Q: What surface of the target does the binder cover?

A: The target is a bacterial VOC domain-containing protein, and the binder, a nanobody, covers part of a helix, the acidic loop that follows it, and an arginine on a nearby strand. All structures and binding outcomes here are computed, with no experiment behind them.

Q: These are the starting sequences, each numbered sequentially rather than by an antibody scheme.

Target: MDTMVFINLPVDDLDRSVAFYQELGYSVNPAFTDETAASIVISDTIYLMLLTKPKFAEFTDKTIAGPDTIEVINSLSVPSKDEVHRIVDAAVLAGGDEDRPAMDLGFMYQRSFADPDGHRWEYVWMDPQAAEDGPHEQ

Binder: DVQLVESGGGLVQPGGSLRLSCAASESISSLYRLAWYRQGPGEQRELVAVIYVDGYTIYADSVKGRFTISRDNAKNMVYLLMSNLRPEDTAVYYCNRKKKRPWGQGTQVTVSS

The first design is R33T+K100N. Binder R33 in CDR1 forms a salt bridge with target E98, and K100 in CDR3 grazes target D97. Does the pair impair predicted binding?

A: No, it improves predicted binding and becomes the current lead. Neither new residue keeps a steady target contact, and binder Y32 stops packing against target A102. The salt bridge appears dispensable, but the contacts don't explain the gain.

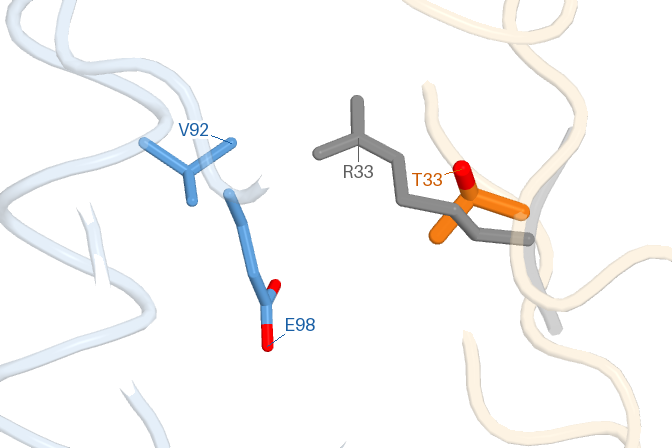
Binder R33T near target V92 and E98, with the old side chain gray, the new one orange and target residues blue. These views use one predicted model apiece and draw its polar contacts as dashes; a bond that most other predictions lack is treated as absent in the text.

Q: Next is Y32F+Y52T. Binder Y32 hydrogen-bonds to target E98 and the A102 backbone, and lies against E98, R100 and P101. Binder Y52 in CDR2 rests on E98 and hydrogen-bonds to it and target R111. How would you categorise the predicted effect?

A: Strongly affinity-reducing in the model, with no reliable placement on the target. Phenylalanine lacks the hydroxyl and threonine lacks tyrosine's reach, so the hold on E98 probably suffers.

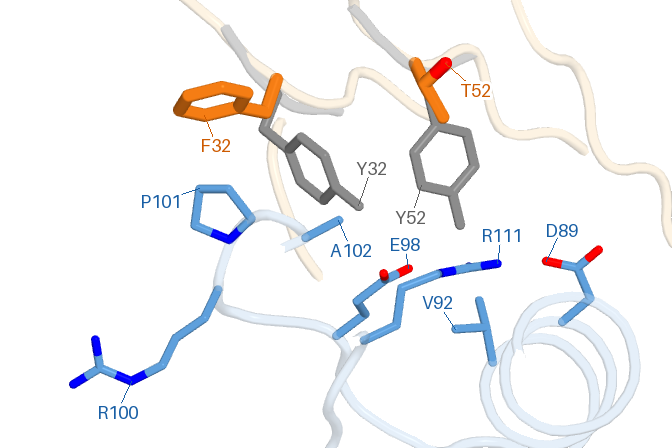
Y32F+Y52T laid onto the lead's pose, near target E98, R100, P101, A102 and R111.

Q: Y32F+K98N removes the same hydroxyl at 32 and replaces a CDR3 lysine that brushes target D99. Is it worth pursuing?

A: No, it is predicted to bind far worse. F32 still lies against target E98, R100 and P101 without hydrogen-bonding, and N98 only skims target D97. The missing bonds may matter in this setting, but either replacement could be responsible.

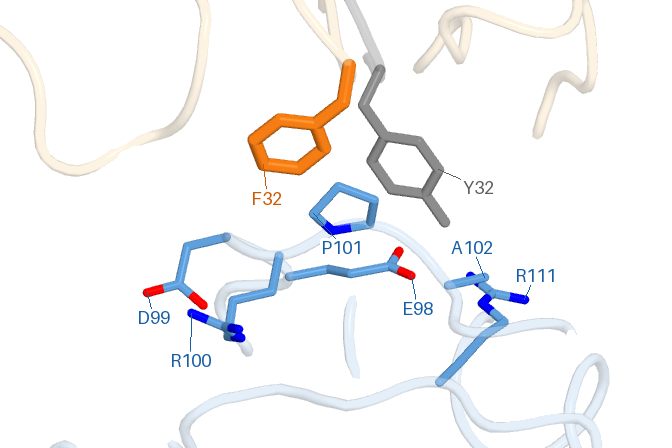
Y32F beside target E98, R100, P101 and A102.

Q: Y52F+Y56W changes the tyrosine linking target E98 and R111, plus a CDR2 tyrosine that rests on target D89 and hydrogen-bonds to it. If we swap it in, does the binder hold on differently?

A: Yes, it is predicted to lose much of its hold, and no dependable pose emerges. Both positions stay aromatic, which suggests that rings alone are insufficient beside these charged residues, though tryptophan's bulk could also interfere.

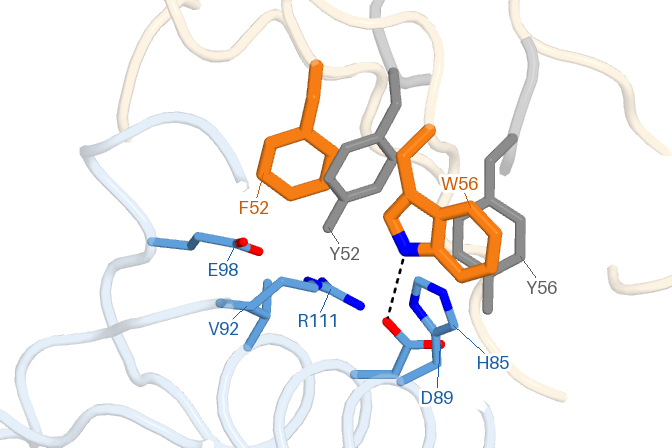
Y52F+Y56W near target H85, D89, E98 and R111.

Q: Y52F+Y59R pairs that replacement at 52 with one at binder Y59, which just reaches target L93. Does it retain less predicted affinity than the current lead?

A: Yes, far less is predicted, and its position is uncertain. Since Y59 is peripheral, the likelier cause is losing the hydroxyl at 52, which can both donate to a carboxylate and accept from an arginine.

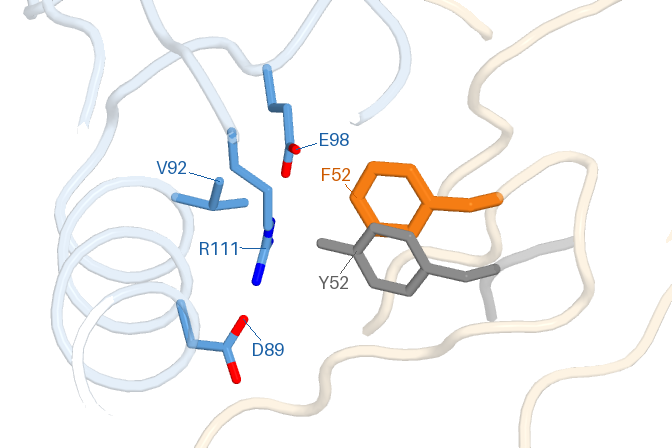
Y52F near target E98 and R111.

Q: Y32F+Y59I alters the tyrosine bonded to target E98 and A102, and the one at the edge of target L93. Does it impair binding in the model?

A: Yes, predicted binding is badly impaired. F32 lies along target E98 through P101 without hydrogen bonds, while I59 still only grazes L93. The lost hydroxyl may again contribute, but its effect isn't isolated.

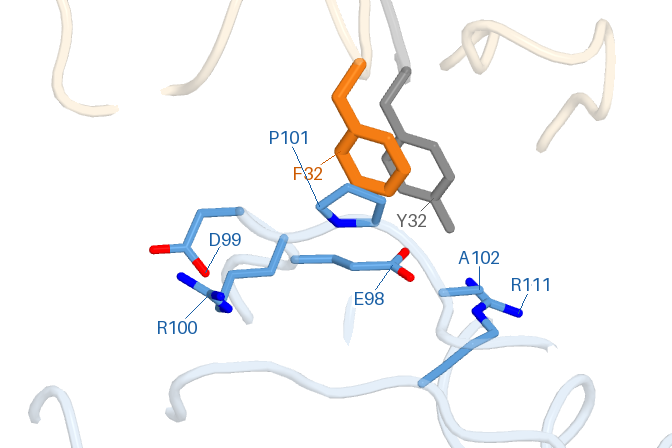
Y32F beside target E98, D99, R100 and P101.

Q: Y56D+Y59F replaces the binder's hydrogen-bond partner for target D89, along with the tyrosine skimming L93. Which category does it fall into?

A: Sharply affinity-reducing, by prediction, with no convincing pose. Aspartate gives up the ring and brings a negative charge toward D89, probably a poor match.

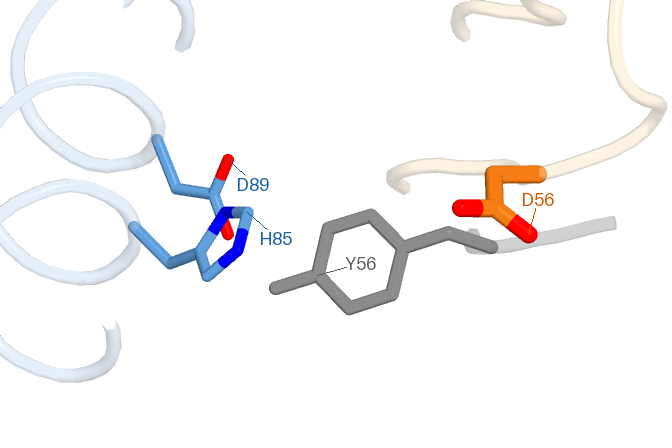
Y56D near target H85 and D89.

Q: In Y52S+K99Y, binder Y52 starts out bonded to target E98 and R111, and K99 in CDR3 to the backbone of target G95. Is this variant worth pursuing?

A: No, its expected binding is much poorer, and it cannot be placed with confidence. Serine keeps a hydroxyl but is probably too short to bridge E98 and R111. The share due to K99Y is unknown.

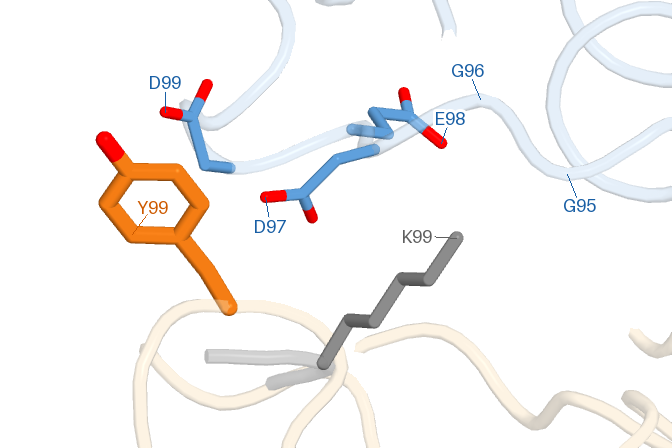
K99Y laid onto the lead's pose, beside the target loop from G95 to D99.

Q: Y56K+I58K changes the tyrosine on target D89 and a CDR2 isoleucine nestled against target D89, V92 and L93. Does the binder hold on any differently?

A: Yes, its modelled hold is far weaker, with no settled pose. Lysines might seem suited to D89, but V92 and L93 are hydrophobic, and a charge probably substitutes poorly for the packing on this helix.

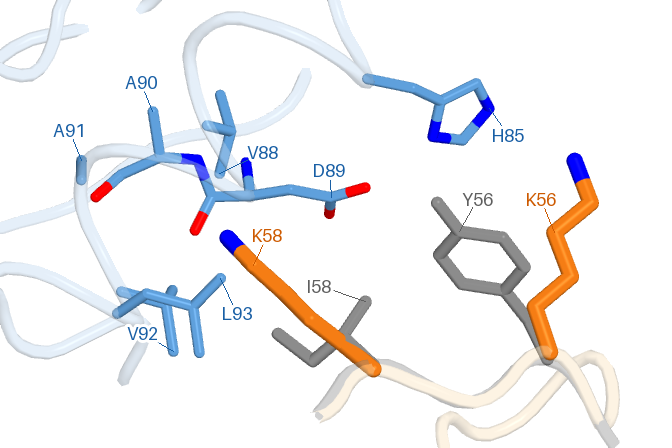
Y56K+I58K laid onto the lead's pose, near target H85, D89, V92 and L93.

Q: Y52F+Y59L again takes the hydroxyl that bonds to target E98 and R111, and changes the light contact with L93. Does it retain less predicted affinity?

A: Yes, much less in the model, and the pose is unreliable. Y52F has now fared badly with three different partners, which points toward its missing hydroxyl without proving the case.

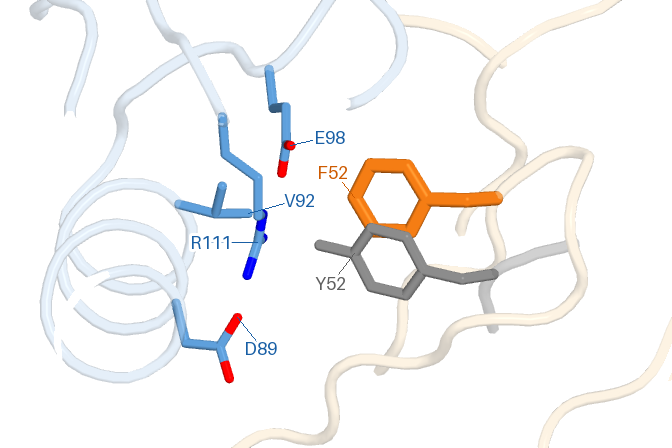
Y52F with target D89, V92, E98 and R111.

Q: Y56N+K99T replaces the binder residues that hydrogen-bond to target D89 and the G95 backbone. Does it impair predicted binding?

A: Yes, severely, and no credible pose is predicted. Asparagine can donate a hydrogen bond but probably cannot match tyrosine's reach and packing. The replacement at 99 may contribute too.

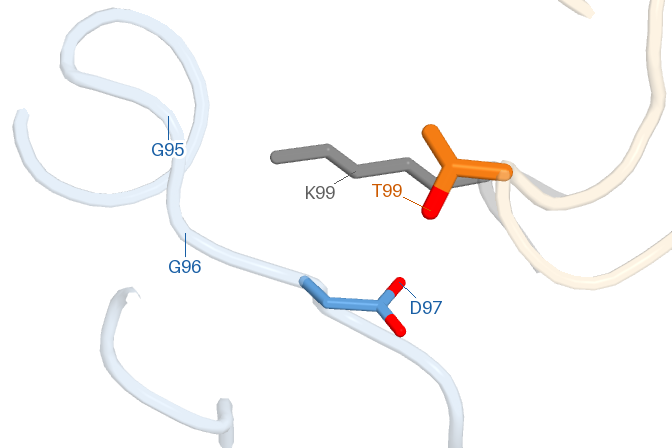
K99T laid onto the lead's pose, near target G95, G96 and D97.

Q: In T33K+K98G, binder T33 has no steady target contact and K98 only brushes target D99. How would you categorise it?

A: Strongly affinity-enhancing in the prediction, so it becomes the current lead, with N100 carried along. K33 lies against target E98 and hydrogen-bonds to its backbone, G98 makes no steady contact, and binder Y32 regains its packing on target A102. Lysine's long, positive side chain plausibly suits this acidic loop, while glycine may let CDR3 settle differently.

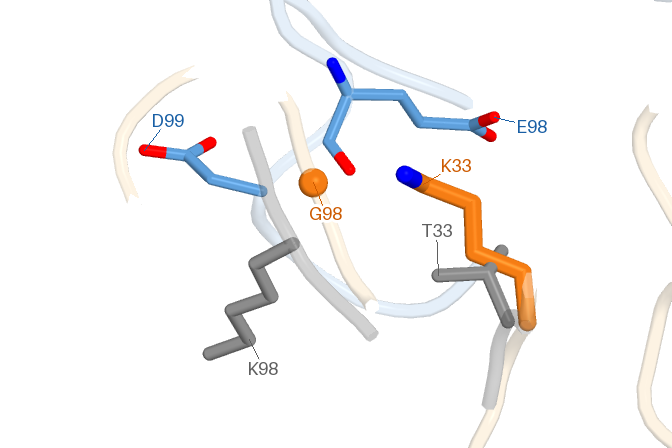
T33K+K98G near target E98 and D99.

Q: Next is Y32F+K99P. Binder Y32 bonds to target E98 and the A102 backbone while resting on E98, R100, P101 and A102. Binder K99 bonds to the target G95 backbone and rests on D97. Is it worth pursuing?

A: Yes, it is predicted to bind better, and it takes over as the current lead. F32 lies along target E98 through P101, and P99 stays against D97, although the hydrogen bonds from these positions are gone. Proline may stiffen CDR3 usefully. Since Y32F appeared earlier in much poorer designs, its effect may depend on its surroundings, and the hydroxyl is evidently not always needed.

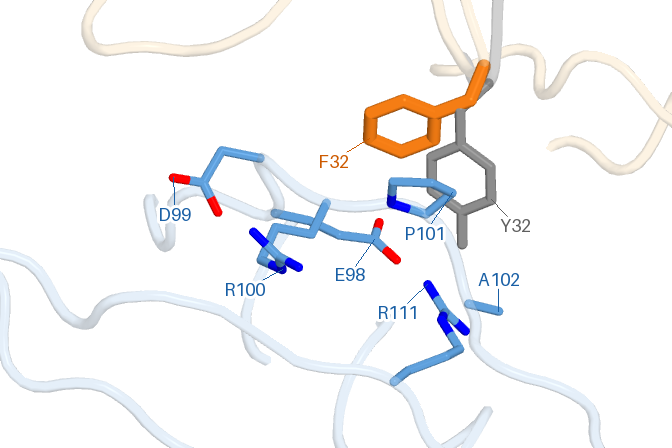
Y32F with target E98, D99, R100, P101 and A102.

Q: Y56L+G98S changes the tyrosine bonded to target D89 and the binder glycine that now skims target D97. Does swapping it in alter the hold?

A: Yes, the predicted hold drops steeply, and the binder has no clear placement. Leucine cannot hydrogen-bond to D89, and serine may restrict a backbone shape that glycine allows.

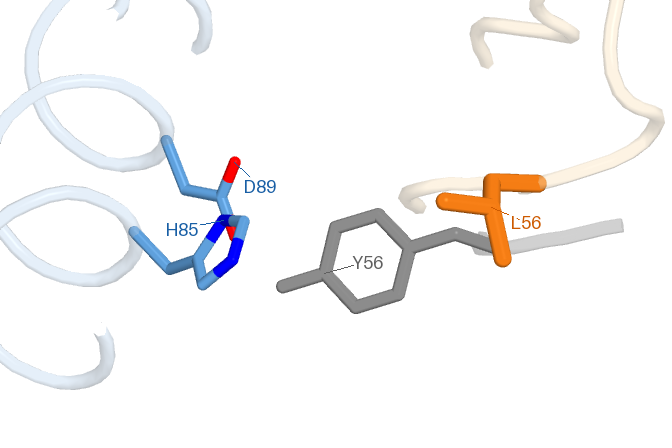
Y56L near target H85 and D89.

Q: F32S+G98F replaces the ring lying along target E98 through P101 and the glycine near D97. Does it retain less predicted affinity than the current lead?

A: Yes, far less is expected, with no trustworthy pose. Serine probably leaves that stretch uncovered, while phenylalanine at 98 may crowd the loops.

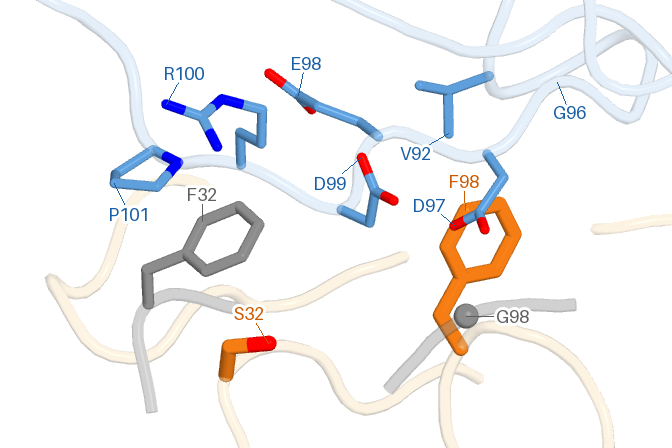
F32S+G98F beside the target loop from G96 to P101.

Q: Y52N+Y56R replaces the tyrosine bonded to target E98 and R111 and the one bonded to D89. Does it impair predicted binding?

A: Yes, modelled binding is greatly impaired. N52 hardly reaches E98, and R56 forms a salt bridge with D89 but sits near the like charge of target R111. Binder K33 gains a salt bridge to target D97, while N100 loses its hydrogen bond there. The new charge pairs apparently cannot make up for the tyrosines.

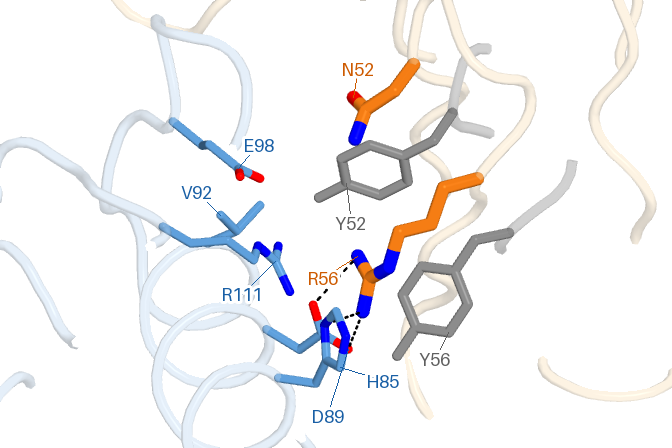
Y52N+Y56R near target D89, E98 and R111.

Q: In I58K+R101G, binder I58 sits against target D89, V92 and L93, and R101 in CDR3 grazes target D99. How would you categorise it?

A: Affinity-reducing in the model, though less drastically. K58 touches only D89, G101 has no steady contact, and binder framework residue L47 comes away from target V92. Poorer cover of the hydrophobic patch is the likely reason.

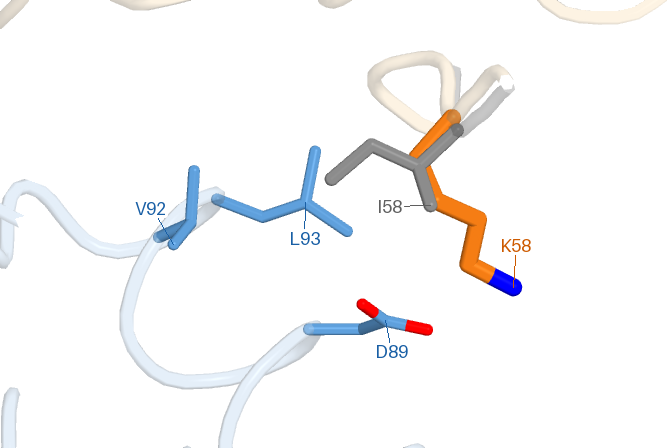
I58K near target D89, V92 and L93.

Q: Which design comes out best overall?

A: The one carrying Y32F+R33K+K98G+K99P+K100N relative to the start. It is predicted to bind far better than the starting nanobody, with a confidently modelled interface.

Its sequence: DVQLVESGGGLVQPGGSLRLSCAASESISSLFKLAWYRQGPGEQRELVAVIYVDGYTIYADSVKGRFTISRDNAKNMVYLLMSNLRPEDTAVYYCNRGPNRPWGQGTQVTVSS

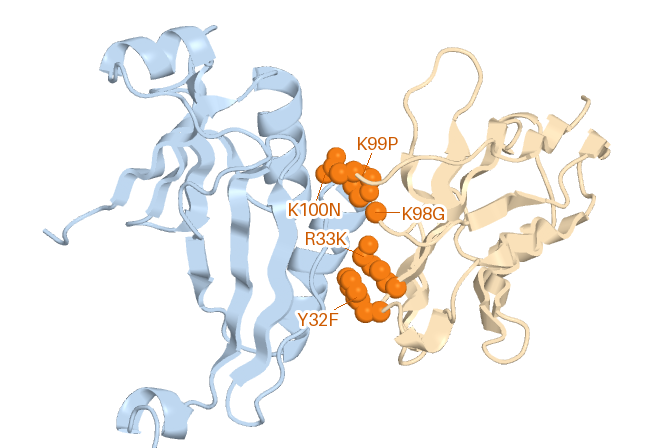
The final complex, with the target pale blue, the binder pale orange and side chains that differ from the start as orange spheres.

Q: What does this target want from a binder?

A: The predictions favor tyrosine at binder 52, bridging target E98 and R111, and tyrosine at 56, bonded to target D89. Every design altering either fares far worse, though always with a second replacement present. They also favor hydrophobic side chains at 47 and 58 covering target V92 and L93.

Along the acidic loop, they favor an aromatic ring at binder 32 and lysine at 33 against target E98. In CDR3, the favored combination is glycine at 98, proline at 99 resting on target D97, and asparagine at 100 hydrogen-bonding to it.

They argue against shortening the tyrosines at 52 and 56, removing their hydroxyls, or putting a charge at 58. Trading packing for salt bridges also looks unpromising, however acidic the surface.